Mutations in a nanobody against a NifU domain protein

The target is the nitrogen-fixing NifU domain protein from Synergistales: MEEQIKKLIEEEIRPALQSHGGDIDFKGFDQASGVVTVALTGACGTCPFAQETLRVQVEQVIRRSFPSVTAVKREG

The starting nanobody, numbered sequentially and not by an antibody scheme, is: EVQLVESGGGVVQPGGSLRLSCAASGFAISTWYMYWYRQAAGIERELIASINTIGITAYVDSVKGRFTISRDNSENTMYLQMNSLRAEDTGLYYCASDDIQRYLAGRGEIYWGQGTLVTVSS

Backbone model:
Amino acid sequence: MEEQIKKLIEEEIRPALQSHGGDIDFKGFDQASGVVTVALTGACGTCPFAQETLRVQVEQVIRRSFPSVTAVKREG
Amino acid sequence: EVQLVESGGGVVQPGGSLRLSCAASGFAISTWYMYWYRQAAGIERELIASINTIGITAYVDSVKGRFTISRDNSENTMYLQMNSLRAEDTGLYYCASDDIQRYLAGRGEIYWGQGTLVTVSS
Repeated sequence: MEEQIKKLIEEEIRPALQSHGGDIDFKGFDQASGVVTVALTGACGTCPFAQETLRVQVEQVIRRSFPSVTAVKREG
Repeated sequence: EVQLVESGGGVVQPGGSLRLSCAASGFAISTWYMYWYRQAAGIERELIASINTIGITAYVDSVKGRFTISRDNSENTMYLQMNSLRAEDTGLYYCASDDIQRYLAGRGEIYWGQGTLVTVSS
């Protein structure tokens, strides 16, 4: 599952974000909790609510393909 | 123009099988996310199965092991093979799709079919 999540991020999510000035990097997946950790940069690098909106959108995309994922959280 | 047209619904006995089809036009189904939703009377439409652009499939627990989503890119058609049908599977089944690139850019919309009715009764 982790390798498929990473593949989804690298092949689908990252190109979509990069086309709008953002980026994402896979940091880890905790199978016991179902939490995916990413580094996430939006087009608005200083706008906290825009970063949270983007996190929610990325979480929804990941969970559509991996229902056992419970949350996506940002690393630092 | 994006269109999704479902077919294959009908009346079936418990334990029976049906195969639903979703014919897509206006986009290549290999490039968008494809979904099956269902709606029982008085209940909100629920996502039951999905297939993404890299072929990863997902199912809710109530249909795992009984339903199989698949697609035929040459026919631009998605399928839902439903086996071991139960009375609680009765409902209106919708095909849906979106482009996650547009979604992540804030410009996405979900496209819906009209639905096909599945009735499981003895």

All structures and effects on binding here are computed, not measured.

By the predictions, Y35D/L104R, written Y35->D/L104->R, appears to compromise binding severely relative to the starting nanobody. At the outset, the binder's Y35 in CDR1 lies against target R64 and hydrogen-bonds to it, while its L104 in CDR3 sits among target I13, A16, Q57, V58 and V61. The variant has no reliable pose. Putting a charge into that mostly nonpolar helical patch is probably costly, though losing the tyrosine could matter as much. The start remains the working design.

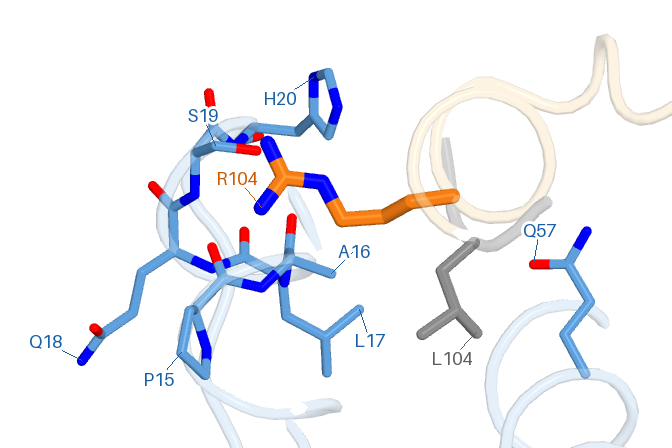
L104->R overlaid on the earlier pose near target A16, L17, H20 and Q57, with the old side chain gray, the new one orange and target residues blue. The close-ups each come from a single predicted structure, whose polar contacts are dashed; the text goes by what most predictions agree on, which may be fewer bonds.

Variant I54->Q/A58->V behaves as an improved binder in the model. Both positions are in CDR2. The isoleucine touches target K7 and L8, and the glutamine keeps only K7. The valine meets target S65 and P67 as the alanine does, perhaps filling the space better. Around target R64, binder Y33 gains packing, Y35 loses it, and S50 gives up its hydrogen bond to the backbone. These exchanges don't show which mutation helps, and both enter the working design.

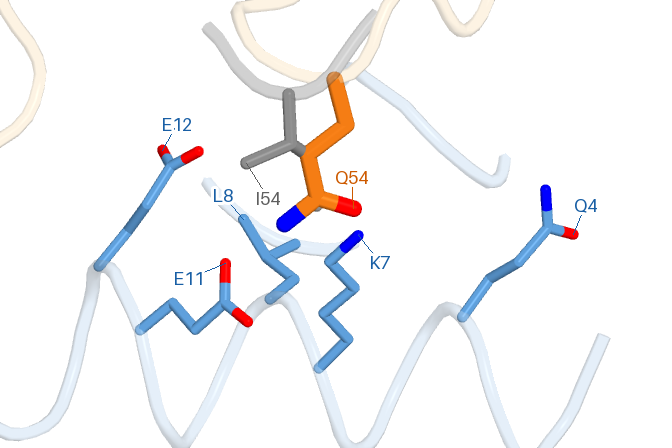
I54->Q beside target K7, L8 and E11.

Y33->F/N52->R is worth a look, because it sharply impairs predicted binding. In the working design, Y33 in CDR1 hydrogen-bonds to target E12 and rests on target R64, and N52 in CDR2 hydrogen-bonds to target S65. Phenylalanine lacks the hydroxyl for the first bond, and arginine is probably too long to reproduce the second. No convincing complex emerges, and neither mutation is kept.

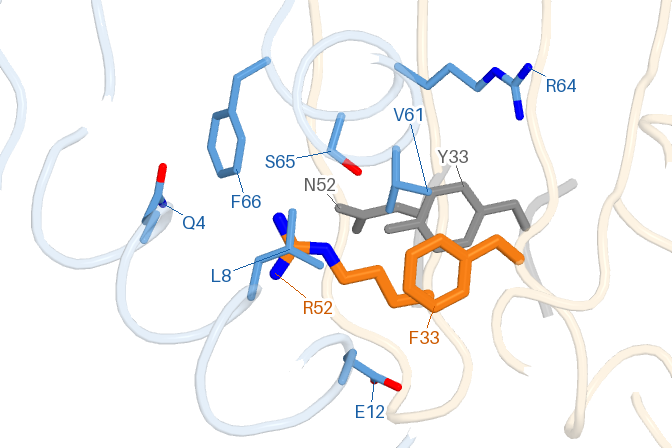
Y33->F/N52->R with target E12, R64 and S65.

In the calculations, I56->S/I100->E appears to weaken binding greatly. The binder's I56 in CDR2 lies against target Q4 and F66, and its I100 in CDR3 against target E12 and V61. The variant cannot be placed with confidence, but serine would remove most of the nonpolar surface next to F66, and glutamate would bring a like charge close to E12. Both isoleucines stay.

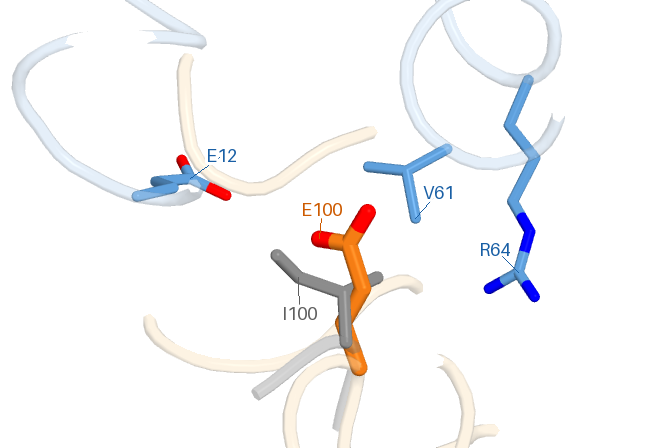
I100->E superimposed on the earlier pose, near target E12, V61 and R64.

Variant I56->T/D98->E is modelled as a much poorer binder and is set aside. The mutations look mild. Threonine keeps the branching of the isoleucine that meets target Q4 and F66, though it is smaller and more polar, and glutamate keeps the charge with which D98 in CDR3 forms a salt bridge to target R64. Without a dependable pose, this pair alone cannot tell us whether lost packing or the longer acid is responsible.

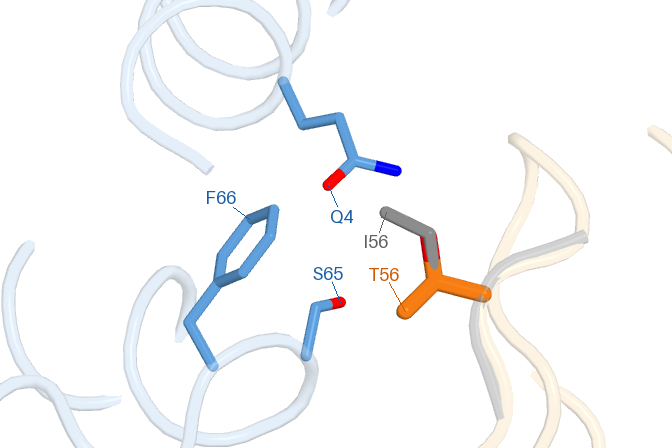
I56->T laid onto the earlier pose, beside target Q4, S65 and F66.

Y33->F/Y35->W deserves a look, because computed binding falls steeply. The two CDR1 tyrosines make hydrogen bonds, Y33 to target E12 and Y35 to target R64. Both replacements are aromatic but lack the hydroxyl, and the variant finds no well-defined position on the target. A ring alone may be insufficient at one or both sites, or the tryptophan may be too bulky. The working design is unchanged.

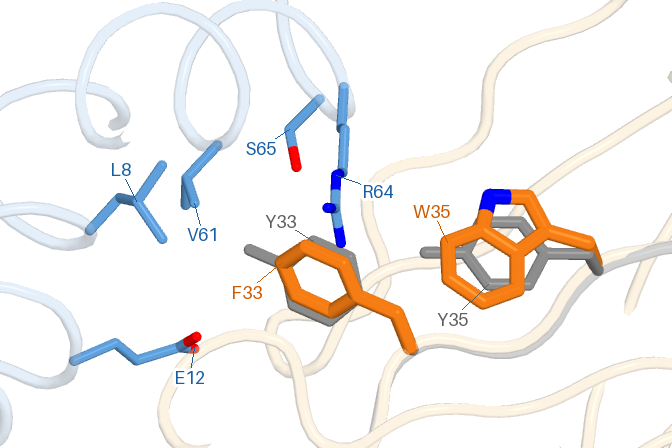
Y33->F/Y35->W on the earlier pose, with target E12, V61 and R64.

According to the model, V58->Y/Y103->T appears to damage binding badly. Binder V58 sits against target S65 and P67, where a helix gives way to a loop, and a tyrosine may not fit there. In CDR3, Y103 lies along target Q57 and V61 and hydrogen-bonds to target Q60, a span threonine is unlikely to cover. The variant's pose is too uncertain to check either idea, and it is dropped.

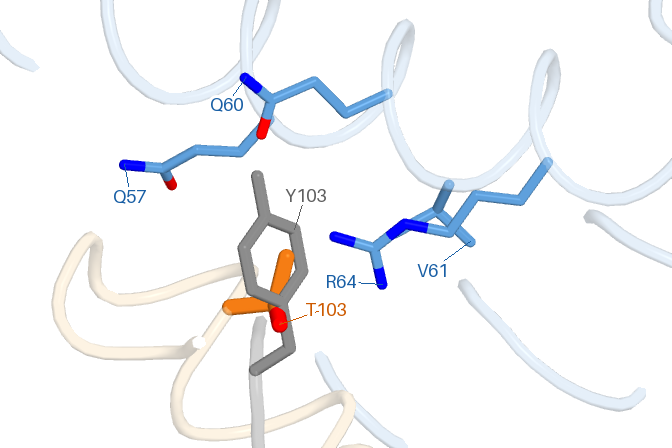
Y103->T near target Q57, Q60 and V61.

Variant I56->Q/Q101->F comes out as a far weaker predicted binder. It puts a polar amide where the binder's isoleucine meets target Q4 and F66, and a large ring where Q101 in CDR3 touches target A16. No trustworthy pose results. Like serine and threonine, glutamine may be a poor match for F66, although each has been tested only alongside another mutation. Neither change is carried forward.

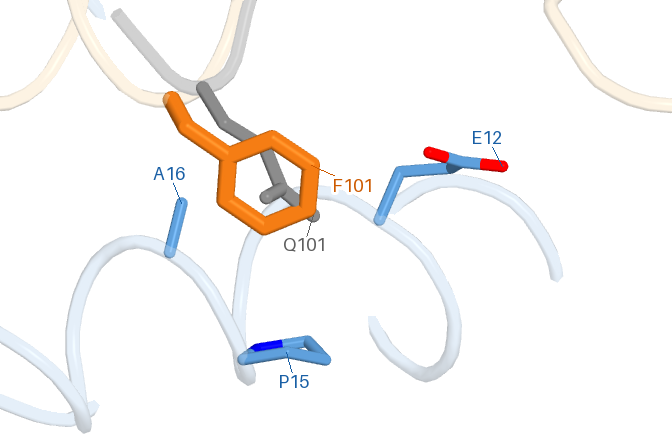
Q101->F beside target E12, P15 and A16.

Y33->K/S50->E merits attention, because it greatly reduces expected binding. Lysine might pair with target E12, but it removes the ring that rests on target R64 and brings a positive charge near that arginine. The binder's S50 only grazes R64, and a glutamate there may need more room than is available. Whatever charge pairing seems possible on paper, the model settles on no clear complex, and the working design stands.

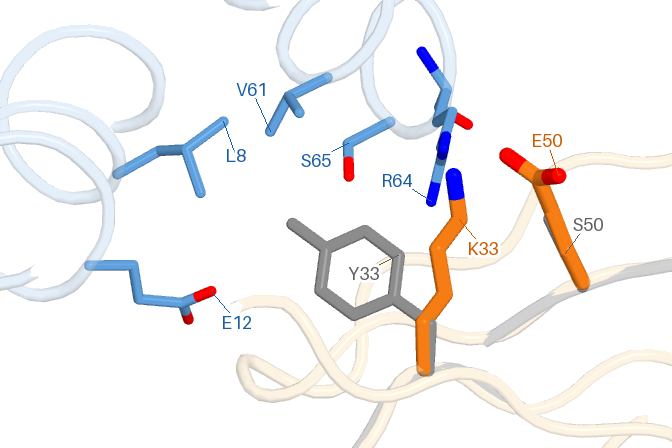
Y33->K/S50->E overlaid on the earlier pose, with target E12, R64 and S65.

By the predictions, Y33->W/Y103->L appears to compromise binding heavily. Tryptophan offers a ring and a hydrogen-bond donor, as binder Y33 does toward target R64 and E12, but in a different geometry. Leucine at binder position 103 could still touch target V61, yet its side chain cannot hydrogen-bond to target Q60. There is no reliable pose in which to examine these effects, and both tyrosines are retained.

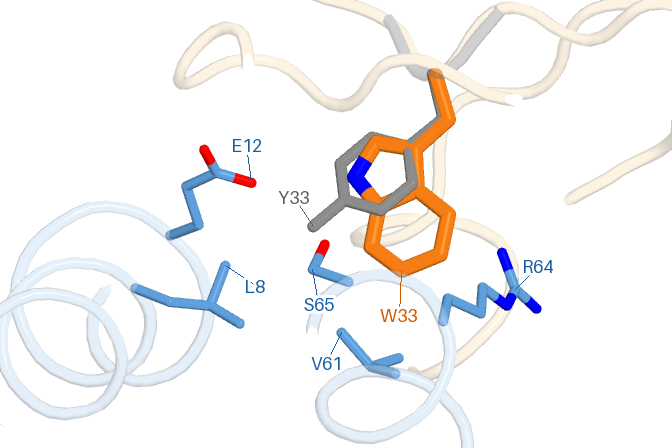
Y33->W placed on the earlier pose, among target L8, E12, V61 and R64.

Variant Y33->R/A105->R behaves as a severely compromised binder in the calculations and is discarded. Arginine at binder position 33 would, like lysine, replace aromatic packing on target R64 with a like charge. At position 105 in CDR3, a long charged chain takes the place of a methyl group lying against target H20. Repulsion and crowding are both plausible, but the variant's placement is unresolved.

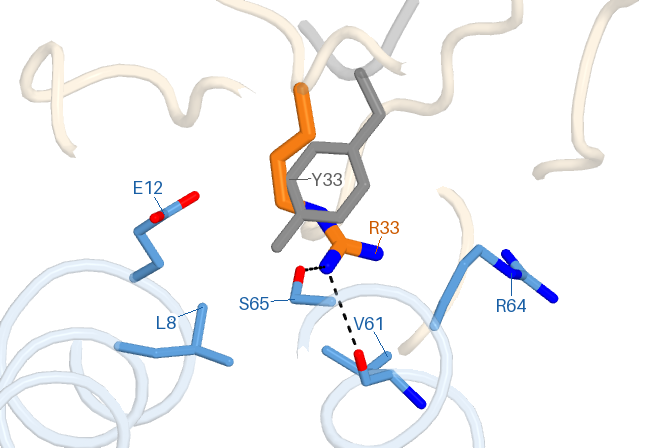
Y33->R with target E12, V61 and R64.

Q54->W/D98->E is worth a look, because it improves predicted binding. The binder's tryptophan covers target L8 as well as the K7 that glutamine reaches, and E98 preserves the salt bridge to target R64. Binder Y33 also gains packing against target E12. The added nonpolar contact or the longer reach of the acid could be helping, and both mutations join the working design. Since glutamate is accommodated here, I56->T becomes the likelier cause of the loss with I56->T/D98->E.

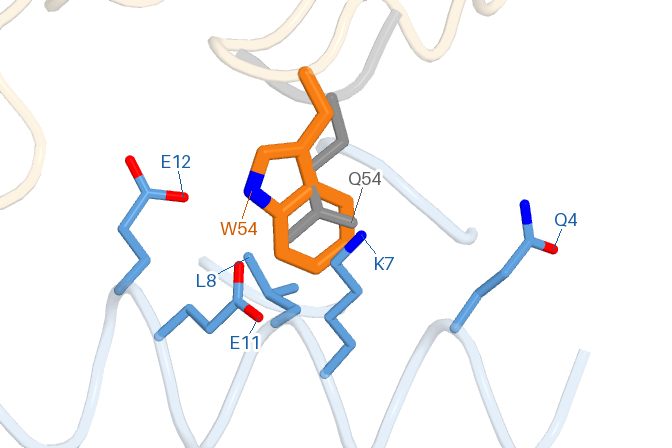
Q54->W beside target K7, L8 and E11.

In the model, T53->I/Q101->L appears to weaken binding drastically. T53 in CDR2 hydrogen-bonds to target E12, and isoleucine would put hydrocarbon next to that carboxylate in place of a hydroxyl. Leucine seems a reasonable neighbour for target A16, which binder Q101 touches, so the lost hydrogen bond is the more obvious suspect. That remains an inference, as the mutations come together and give no credible pose. Neither is adopted.

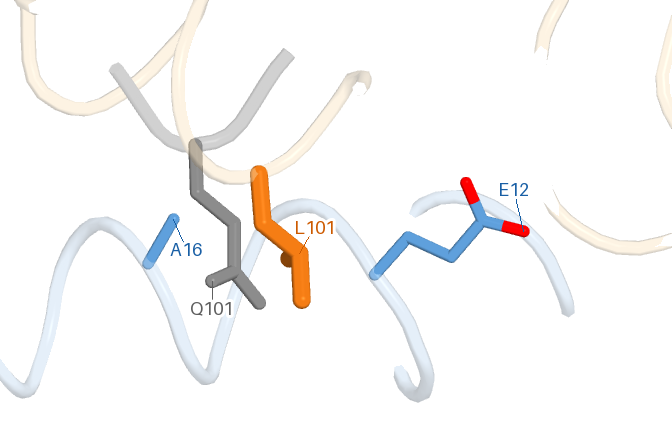
Q101->L near target E12 and A16.

Variant Y33->W/W54->I is computed to be a weaker binder. W33 keeps a hydrogen bond to target E12 and its packing extends from target E12 and R64 to L8 and V61. Binder I54 touches target E11 in addition to K7 and L8, and binder T53 gains packing on E12. The contacts grow, so they don't explain the decline, and the working design stays as it is. That W33 allows a defined pose here hints that Y103->L contributes to the larger loss with Y33->W/Y103->L, though the backgrounds differ.

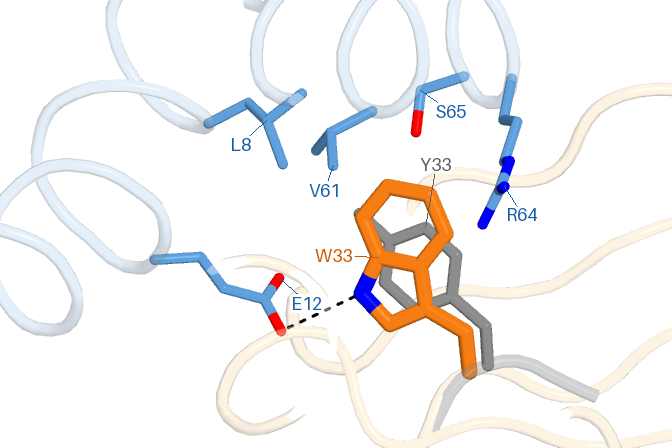
Y33->W among target L8, E12, V61 and R64.

I100->P/A105->L deserves a look, because modelled binding drops a long way. The binder's I100 now rests on target V61 and R64, and its A105 on target H20. Proline restricts the backbone and could reshape CDR3, shifting neighbouring side chains off the target. Leucine, like the arginine tried before, may be too large for the alanine's site. The variant has no dependable pose and is not kept.

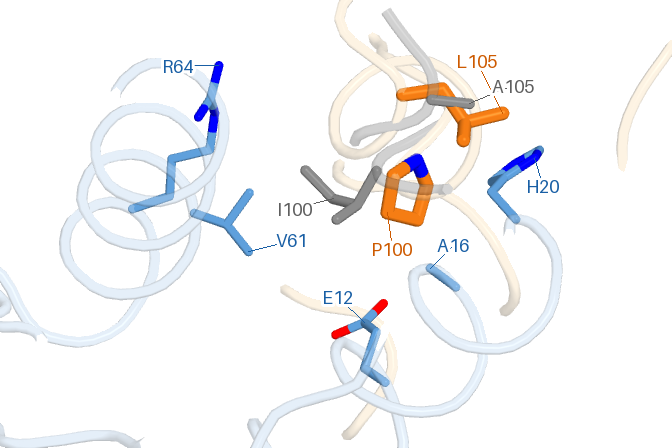
I100->P/A105->L laid onto the earlier pose, with target H20, V61 and R64.

By the calculations, I29->V/W54->Q appears to boost binding. Position 29 in CDR1 makes no persistent contact with the target as either isoleucine or valine, and returning to glutamine at 54 keeps target K7 while giving up target L8. The contacts offer no explanation, although valine might subtly alter how CDR1 sits. The pair goes into the working design, which suggests that the tryptophan is dispensable.

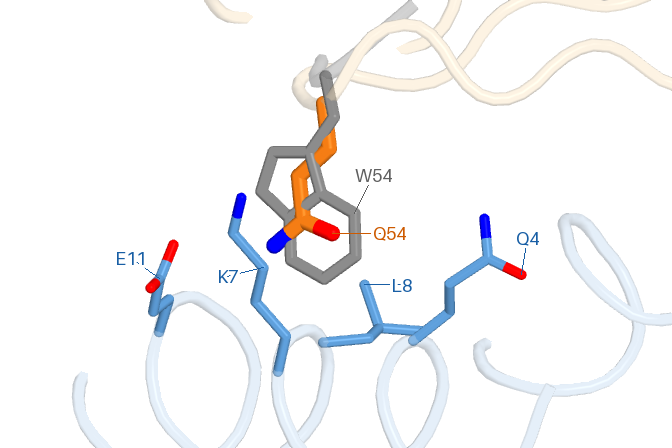
W54->Q beside target K7, L8 and E11.

Variant Y35->R/L104->V behaves as a much weaker binder in the prediction. Binder Y35 hydrogen-bonds to target R64, so the first mutation would set one arginine against another. Binder L104 nestles among target I13, A16, L17, Q57, V58 and V61, and valine, although nonpolar, probably reaches less deeply between those helices. No clear binding arrangement survives, and both mutations are left behind.

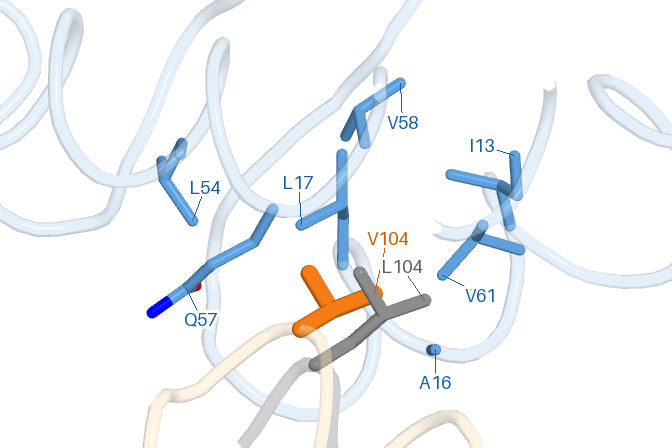
L104->V among target I13, A16, L17, Q57, V58 and V61.

Y35->W/I56->Q merits attention, because it strongly impairs predicted binding. It removes the tyrosine hydroxyl that engages target R64 and the isoleucine that lies on target Q4 and F66, and the model cannot place the variant reliably. Each mutation has already accompanied a large loss with a different partner, which fits a preference for the original residues without isolating either. The working design keeps Y35 and I56.

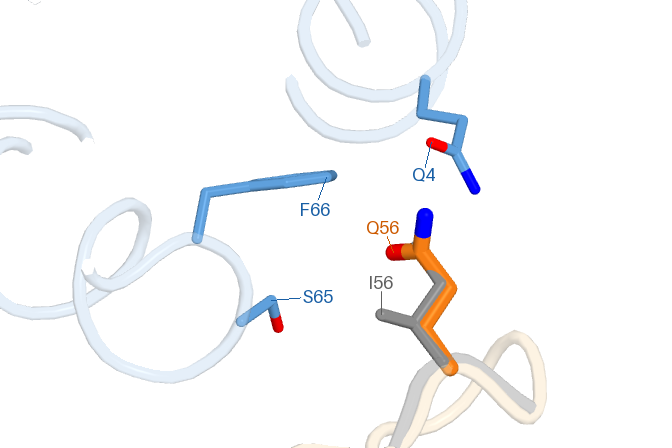
I56->Q superimposed on the earlier pose, near target Q4, S65 and F66.

The best design of the series differs from the start by I29->V/I54->Q/A58->V/D98->E. It ranks far above the start in predicted binding, and its interface is modelled with moderate confidence.

Its sequence is: EVQLVESGGGVVQPGGSLRLSCAASGFAVSTWYMYWYRQAAGIERELIASINTQGITVYVDSVKGRFTISRDNSENTMYLQMNSLRAEDTGLYYCASEDIQRYLAGRGEIYWGQGTLVTVSS

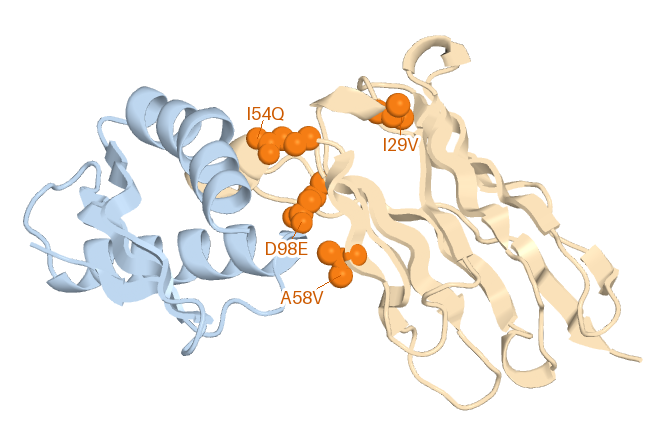
The whole final complex, with the target pale blue, the binder pale orange and the side chains that differ from the start as orange spheres.

The predictions favor a binder that covers the nonpolar patch on this target's helices and satisfies the charged residues beside it. In CDR3, that means a leucine at 104 among target I13, A16, L17, Q57, V58 and V61, an isoleucine at 100 against target E12 and V61, and a tyrosine at 103 that lies on target Q57 and V61 while hydrogen-bonding to Q60. Binder Q101 and the small A105 meet target A16 and H20, respectively.

For target R64, the favored partners are an acid at binder position 98, glutamate in the best design, a hydrogen bond from Y35 and the ring of Y33. Target E12 takes hydrogen bonds from binder Y33 and T53, and target S65 from binder N52. Toward the target's F66 and P67 loop, the better designs use aliphatic side chains, I56 and V58. Binder position 54, next to target K7, looks the most permissive, since both glutamine and tryptophan appear in improved variants.

The changes to avoid, on these predictions, are charges at binder positions 33, 35, 100 or 104, replacement of the interface tyrosines even by other aromatics, polar residues at 56, loss of the hydroxyl at 53, proline at 100, a shorter side chain at 104, and bulky residues at 50, 52, 58, 101 or 105. Every variant changes two residues at once, so these preferences are inferred from pairs, and they are firmest at 33, 35 and 56, where several different replacements all accompany weaker predicted binding.